Designing an antibody Fv against bacterial precorrin methylase

Target, precorrin methylase: MIVEFGMGTSLRRGDYTEAAARAVRAALWRNSINLAEYMGVEKGDMRIEVRIACAKPEAVDVAELAGIFPYGQITFAVEKGGLDVERPEGVGKPMVMAQAALIVSLEVLQ

Starting Fv, numbered sequentially along each chain: VH: EVQLLESGGGLVQPGGSLRLSCAASGFTVSRYWMSWVRQAPGKGLEWVSSITAYFGDTYYADSVKGRFTISRDNSKNTLYLQMNSLRAEDTAVYYCARYVIGVGSNKTYSDVWGQGTTVTVSS VL: QAVLTQPASLSASPGASASLTCTLRSGIRVGGYNIYWYQQKPGSPPQYLLRYYSDSDKQQGSGVPSRFSGSKDASANAGILLISGLQSEDEADYYCMIFHGTDAVFGGGTKLTVL

In silico complex, binder last:
């Protein structure tokens, strides 16, 4: 089991799914390629649990996030977290931050 | 309403080029995994190329690598397939598709396929 | 060896059940894959039916009747599409698909005839 972390933002749009997507991207490329090559397994055999933390978990569309992954079996968990920064005078959308953890394991068949 | 409409098919000589277009409505193309899938006359489905959500990583079937290029224009909400060095075996109906990606969730969603555009490669 | 193998044809009677198989080649194991199923009628694009990974991780396509269901046969290294209560409109070509590496790989398709 390998865990990789990432952080992403949506400073202009205040888009929680966009921030989550950037967080996942930050974690994904380092881990998934090297693990498959090191373990000698096909990338399709990897199970990936994606944990997302942001201020509005309900605003995250996991179906859009699934399209980022070119391989593997993906599950999502979205929970409260993040570190949004309000705009001055409370005008407009907040500057949104999301965190991601990718938990990578091999599929174990019985 | 979610729709995909392919265009740009036609008759072309071997070695020629063609660019297929796929206009999307009802959703944002850059937010989904999009692909081209083809079907030769009387044959099965063959995946051709994909482009990933958000970051636009591209993947190709071995049969088309180096000859075909998938791309998208987010301002026009349109997916493209540039086909170069065409061969007779590239003759097919070409479908644009938004794939359903396996997620461990309770949400129900479906892929979306266009009606297809026909490419014929013949002397 | 093809990644996915489907029988070319299958016949069944109205009201009966049809079991369509999608066999993965040796070296890859069905237990690790989402199995996607599509229906295609003549002159039409394919339509998504369902995805099956396990009994707790599966998805029915929008508007797809519950008489369509997925499963796996680990001993045969195969995904299964079960169509119960066959109707004449179920006569079609059926394709399985998996994401294998970065590729979307289709089986060769099964022509289901309802007689």
């Amino acid at each position: 089991m390998i865990v990789e972390f990432g952080m992403g933002t949506s400073l202009r749009r205040g888009d929680y799914t966009e921030a989550a997507a950037r967080a996942v991207r930050a974690a994904l490329w380092r881990n998934s390629i090297n693990l498959a090559e090191y373990m000698g397994v096909e990338k399709g055999d990897m199970r990936i649990e994606v944990r997302i933390a942001c201020a509005k978990p309900e605003a995250v569309d996991v179906a859009e996030l699934a399209g980022i992954f070119p391989y593997g079996q993906i599950t999502f968990a979205v929970e409260k977290g993040g570190l949004d920064v309000e705009r001055p005078e409370g005008v407009g959308k907040p500057m949104v931050m999301a965190q991601a953890a990718l938990i990578v394991s091999l599929e174990v068949l019985q | 309403e979610v729709q995909l409409l392919e265009s740009g098919g036609g008759l072309v000589q071997p070695g020629g080029s063609l660019r297929l277009s796929c206009a999307a409505s009802g959703f944002t193309v850059s937010r989904y995994w999009m692909s081209w899938v083809r079907q030769a006359p009387g044959k099965g489905l063959e995946w051709v190329s994909s482009i990933t959500a958000y970051f636009g990583d591209t993947y190709y079937a071995d049969s088309v690598k180096g000859r075909f290029t998938i791309s998208r224009d987010n301002s026009k909400n349109t997916l493209y397939l540039q086909m170069n060095s065409l061969r007779a075996e590239d003759t097919a109906v070409y479908y644009c598709a938004r794939y359903v990606i396996g997620v461990g969730s309770n949400k129900t969603y479906s892929d979306v396929w266009g009606q297809g555009t026909t490419v014929t490669v013949s002397s | 060896q093809a990644v996915l193998t489907q029988p070319a044809s299958l016949s069944a009677s109205p009201g009966a059940s049809a079991s369509l198989t999608c066999t993965l080649r040796s070296g890859i194991r069905v237990g690790g894959y989402n199995i996607y199923w599509y229906q295609q009628k003549p002159g039409s694009p394919p339509q998504y039916l369902l995805r099956y990974y396990s009994d707790s991780d599966k998805q029915q396509g929008s508007g797809v009747p519950s008489r369509f269901s997925g499963s796996k046969d680990a001993s045969a290294n195969a995904g299964i599409l079960l169509i119960s209560g066959l109707q004449s409109e179920d006569e079609a070509d059926y394709y399985c698909m998996i994401f294998h590496g970065t590729d979307a790989v289709f089986g060769g398709g099964t022509k289901l005839t309802v007689l």

All structures and effects on binding described here are computed predictions, not measurements.

Mutant 1. Let's talk about W to K at VH position 33 and T to P at VL position 102. Together they greatly help predicted binding, and this mutant becomes the incumbent, our best design so far. VH W33 rests on target G67 and P70; lysine keeps the G67 contact and hydrogen-bonds to the P70 backbone. VL P102 only grazes target P70, where threonine packed. Elsewhere, VL G32 and N34 gain backbone hydrogen bonds to target D45. These new bonds may explain the gain, but neither change can be credited alone.

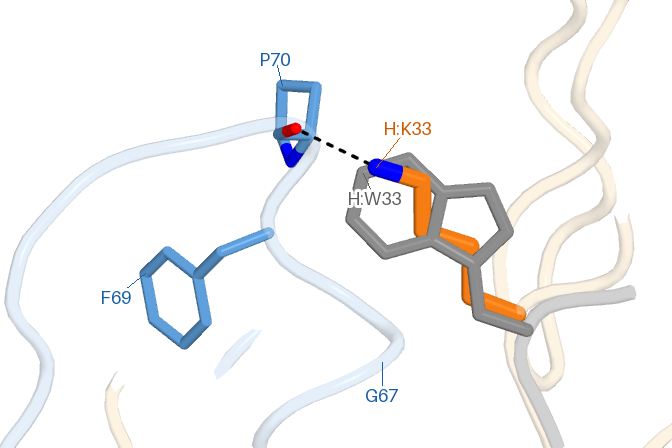
W to K at VH position 33, with the old side chain gray, the new one orange and target G67, F69 and P70 blue. Each close-up shows one of several predicted models, with close polar atoms joined by dashes; only those that persist from model to model count as bonds in the text.

Mutant 2. Against the incumbent, K to T at VH position 33 and A to W at VH position 53 are predicted to leave a far poorer binder. No reliable complex emerges. VH A53 sits against target G67 and I68, bonded backbone to backbone with G67, so tryptophan probably lacks room. Threonine may also be too short to reach the target P70 backbone.

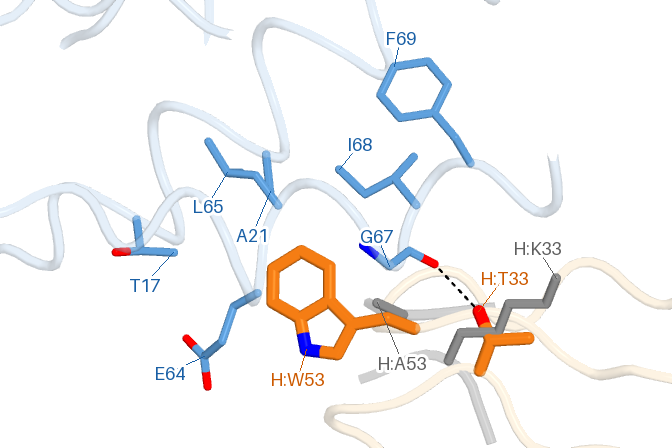
K to T at VH position 33 and A to W at VH position 53, with target E64, G67 and I68.

Mutant 3. The mutant with G to L at VL position 32 and N to D at VL position 34 is one to drop: predicted binding is far worse. Both original residues hydrogen-bond to target D45. The new placement is uncertain, but aspartate could repel that carboxylate, and leucine could strain the loop.

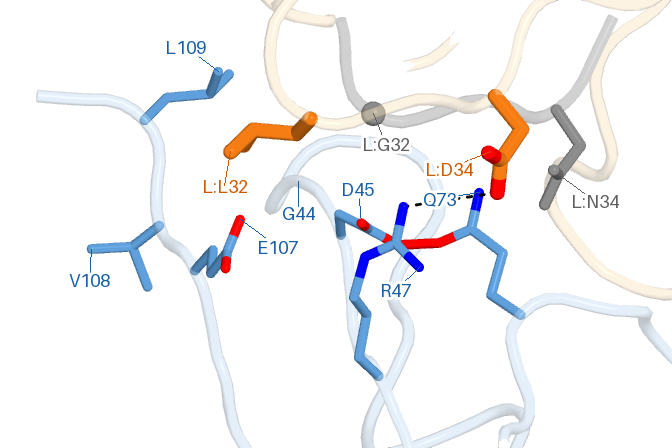
G to L at VL position 32 and N to D at VL position 34, with target G44, D45 and Q73.

Mutant 4. Predicted affinity following A to L at VH position 53 and Y to M at VH position 109 decreases sharply. With no dependable pose, we reason from the old contacts. Leucine may crowd target G67 and I68, while methionine removes the aromatic ring lying on target A63.

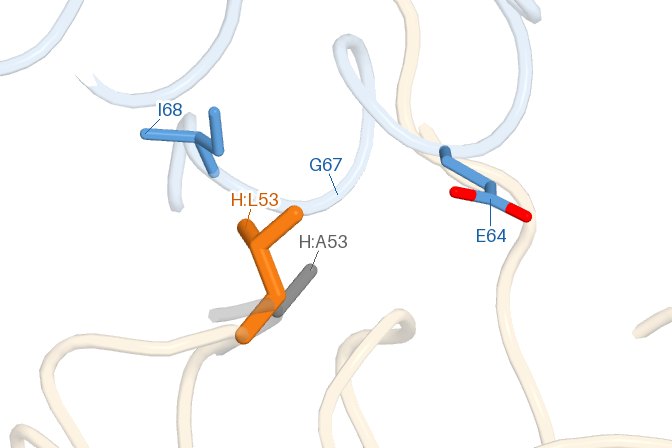
A to L at VH position 53, laid onto the earlier design's pose beside target E64, G67 and I68.

Mutant 5. Let's talk about V to F at VH position 103 and F to H at VL position 99. They badly hurt predicted binding and leave the pose unresolved. VH V103 touches target V62 and F76, a patch that may not accommodate a ring. VL F99 lies against target Y71, which the more polar histidine may cover less well.

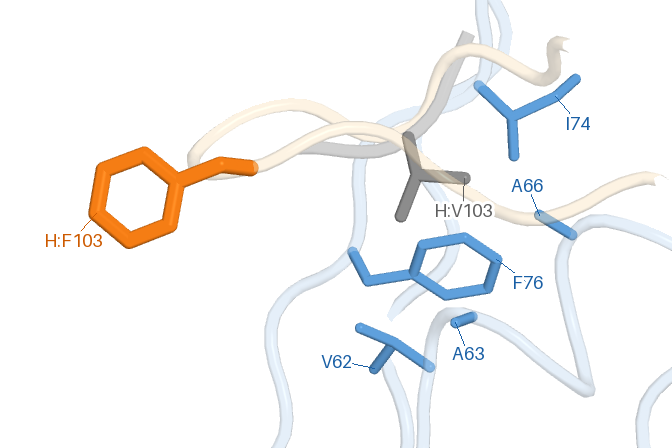
V to F at VH position 103, laid onto the earlier design's pose beside target V62, A66 and F76.

Mutant 6. Against the incumbent, I to L at VH position 101 and Y to G at VL position 33 are predicted to leave a poorer binder. Leucine meets target A66 instead of Y71, and glycine gives up the tyrosine's packing on target G44. The flanking VL G32 and N34 lose their backbone bonds to target D45, suggesting that the tyrosine helps hold this loop in place.

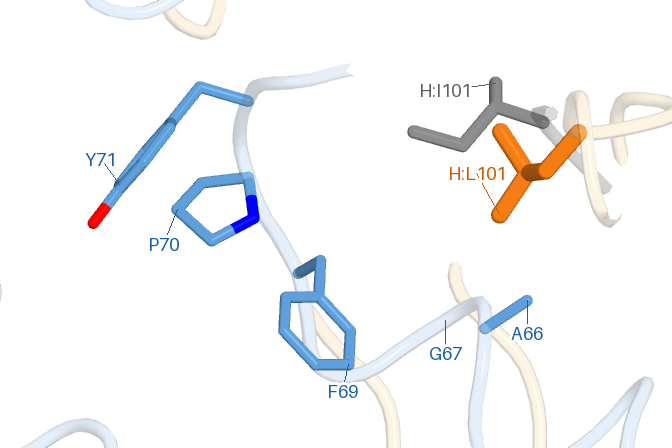
I to L at VH position 101, with target A66, P70 and Y71.

Mutant 7. The mutant with F to V at VH position 55 and P to G at VL position 102 is discarded, with much weaker predicted binding and no trustworthy pose. VH F55 spans target A21, R22, R25 and I68, a surface that valine is probably too small to cover. VL P102 makes little contact, though glycine could loosen its loop.

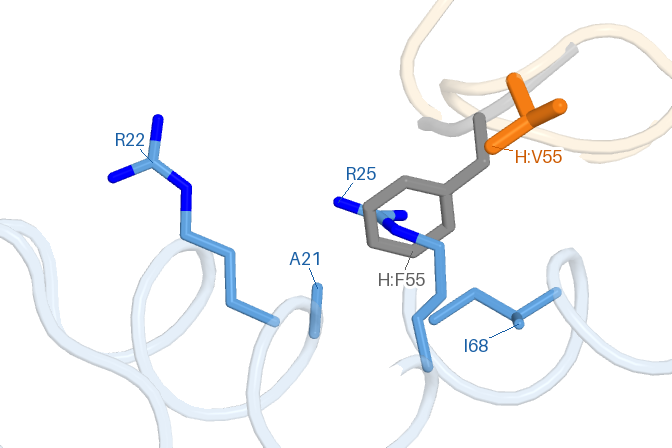
F to V at VH position 55, with target A21, R22, R25 and I68.

Mutant 8. Computed affinity following A to Y at VH position 53 and H to K at VL position 100 falls far below the incumbent's. Lysine might seem to suit target E42, which VL H100 touches, but the Fv cannot be placed reliably. Bulk beside target G67 is again a plausible cause.

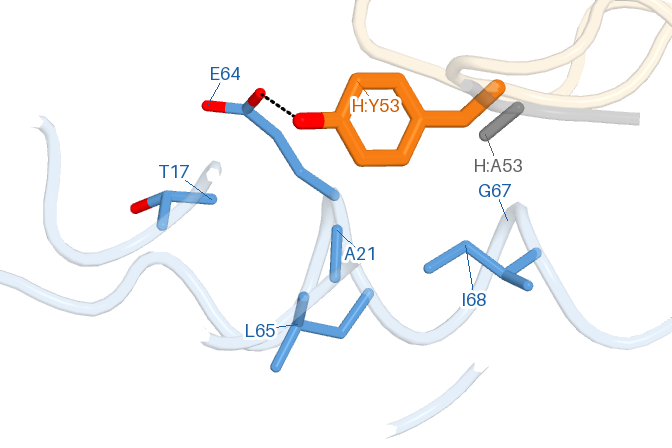
A to Y at VH position 53, with target E64, G67 and I68.

Mutant 9. Let's talk about Y to R at VH position 32 and H to Y at VL position 100. They help predicted binding, and both are carried into the new incumbent. VH Y32 touches only target E64, whereas arginine covers A63 too and brings positive charge to an acidic area. VL Y100 leaves target E42 and merely brushes Y71, and VL R25 loses its salt bridge to target E42. The arginine looks the likelier contributor, although this pair cannot establish that.

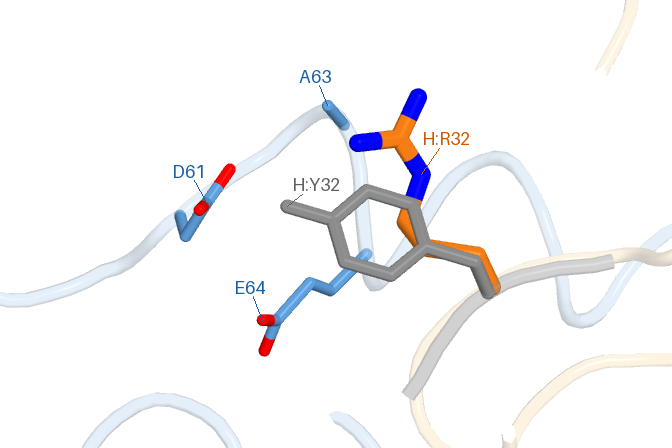
Y to R at VH position 32, with target D61, A63 and E64.

Mutant 10. Against the incumbent, K to L at VH position 33 and G to Y at VH position 102 are predicted to leave binding about unchanged, so neither is kept. Tyrosine adds packing along target Q73, I74 and T75. However, the backbone bonds from VH positions 102 and 104 to target I74 disappear, as does the lysine's bond to target P70. The added packing may offset the lost bonds.

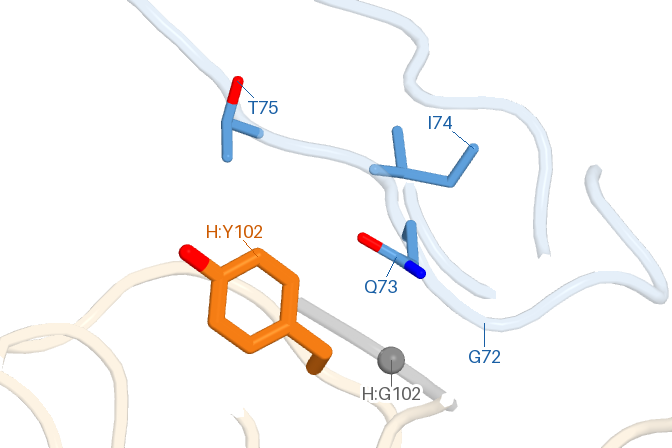
G to Y at VH position 102, with target Q73, I74 and T75.

Mutant 11. The mutant with D to Y at VH position 57 and Y to M at VH position 59 is dropped, as it is expected to bind worse. Methionine preserves the contact with target P70. The new tyrosine finds no steady partner, so losing the aspartate's salt bridge to target R25 is the likelier cost.

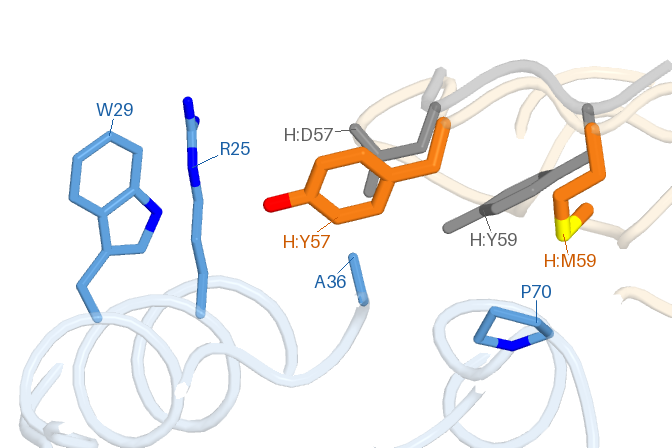
D to Y at VH position 57 and Y to M at VH position 59, with target R25, W29 and P70.

Mutant 12. Predicted affinity following I to P at VH position 101 and D to G at VL position 103 is roughly maintained, and the incumbent stays. Proline rests on target A63 instead of Y71, and glycine gives up only a glancing contact with target Y71. VL G32 and N34 also lose their backbone bonds to target D45, while VL Y53 regains a bond to target R47. The contacts do not fully explain the even result.

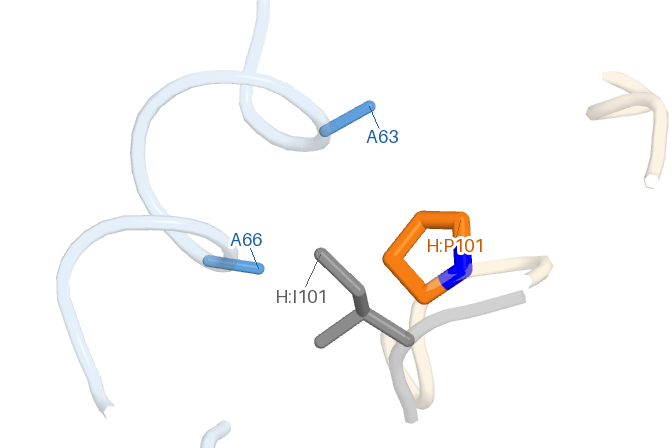
I to P at VH position 101, with the old binder laid onto the new pose beside target A63 and A66.

Mutant 13. Let's talk about A to K at VH position 53 and G to Y at VL position 32. They severely hurt predicted binding. Lysine gains a salt bridge to target E64, and tyrosine reaches target L109 while keeping the backbone bond to D45. Yet VH position 53 loses its backbone bond to target G67, and VH R31, K33 and T52 all lose packing. A close fit here seems to matter more than an extra charge pair.

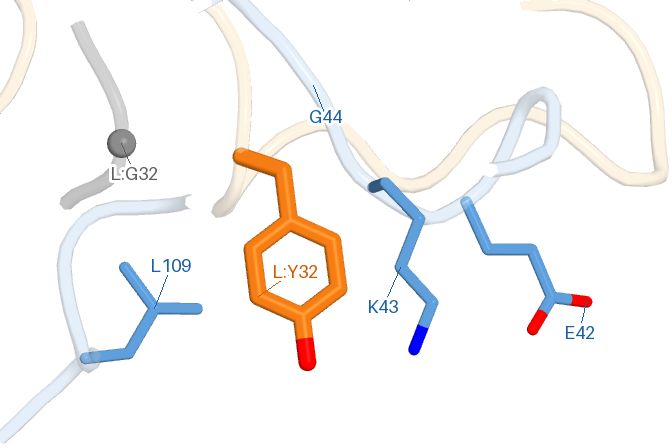
G to Y at VL position 32, with target K43, G44 and L109.

Mutant 14. Against the incumbent, R to Y at VH position 32 and G to S at VH position 104 are predicted to leave a poorer binder. The restored tyrosine keeps target E64 but loses A63. Serine forfeits the backbone bond to target I74, perhaps because that geometry needs glycine's flexibility. Either loss could be responsible.

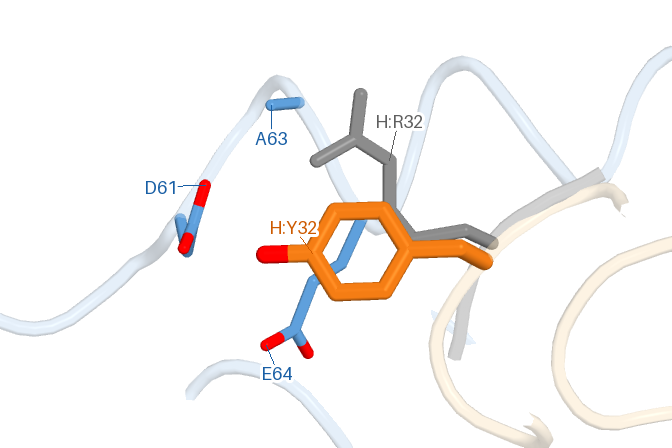
R to Y at VH position 32, with target D61, A63 and E64.

Mutant 15. The mutant with D to S at VH position 57 and N to R at VL position 34 is set aside: modelled binding is far worse. Serine loses the salt bridge to target R25. Arginine might be expected to pair with target D45, but it only skims Q73 and I74, and the asparagine's hydrogen bonds to D45 and Q73 vanish.

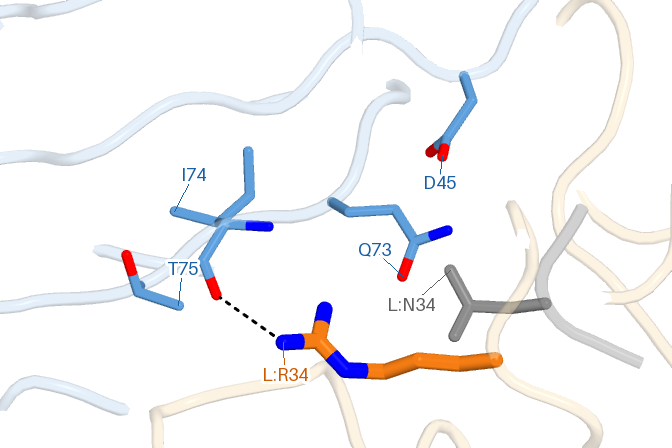
N to R at VL position 34, with target D45, Q73 and I74.

Mutant 16. Predicted affinity following Y to F at VH position 59 and N to S at VL position 34 holds about level, so the incumbent remains. Phenylalanine still lies on target P70, suggesting that the tyrosine hydroxyl is dispensable. Serine loses the bond to target Q73 but keeps one to D45, which may suffice.

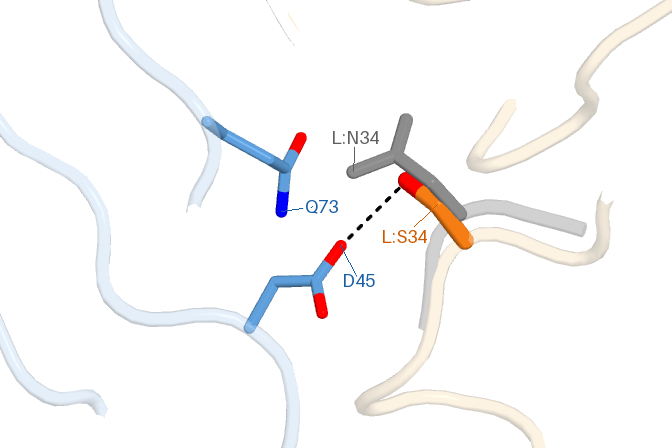
N to S at VL position 34, with target D45 and Q73.

The best design overall is mutant 9, predicted to bind far better than the start and modelled with a confident interface. It carries VH R32 and K33 and VL Y100 and P102.

Final Fv: VH: EVQLLESGGGLVQPGGSLRLSCAASGFTVSRRKMSWVRQAPGKGLEWVSSITAYFGDTYYADSVKGRFTISRDNSKNTLYLQMNSLRAEDTAVYYCARYVIGVGSNKTYSDVWGQGTTVTVSS VL: QAVLTQPASLSASPGASASLTCTLRSGIRVGGYNIYWYQQKPGSPPQYLLRYYSDSDKQQGSGVPSRFSGSKDASANAGILLISGLQSEDEADYYCMIFYGPDAVFGGGTKLTVL

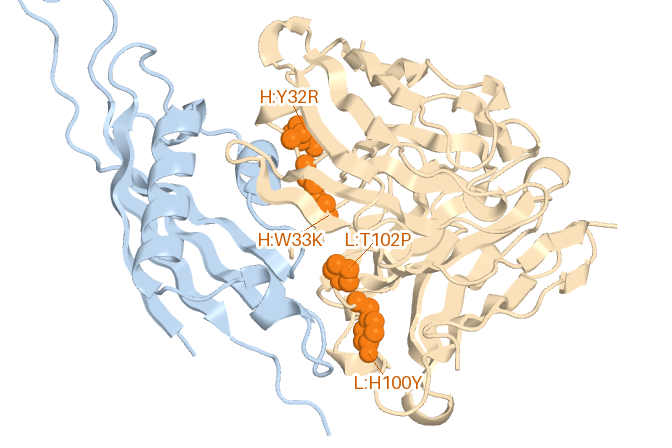
The final complex, with the target pale blue, the binder pale orange and side chains that differ from the start as orange spheres.

What does this target want? Changes come in pairs throughout, so lessons about single positions are inferences. Around target D15, A63 and E64, the predictions favor arginines at VH 31 and 32, with lysine at VH 33 reaching the target P70 backbone. They favor alanine at VH 53 against target G67, aromatic rings at VH 54 and 55 over target A21 and I68, and aspartate at VH 57 opposite target R25. Either tyrosine or phenylalanine suits VH 59.

Across the rest of the site, they favor glycine at VH 104 beside target I74, phenylalanine at VL 99 on target Y71, and VL G32 and Y33 along target G44 and D45, followed by a small, neutral hydrogen-bond donor at VL 34. They argue against bulk at VH 53 or VL 32, charge at VL 34, and giving up the salt bridge at VH 57.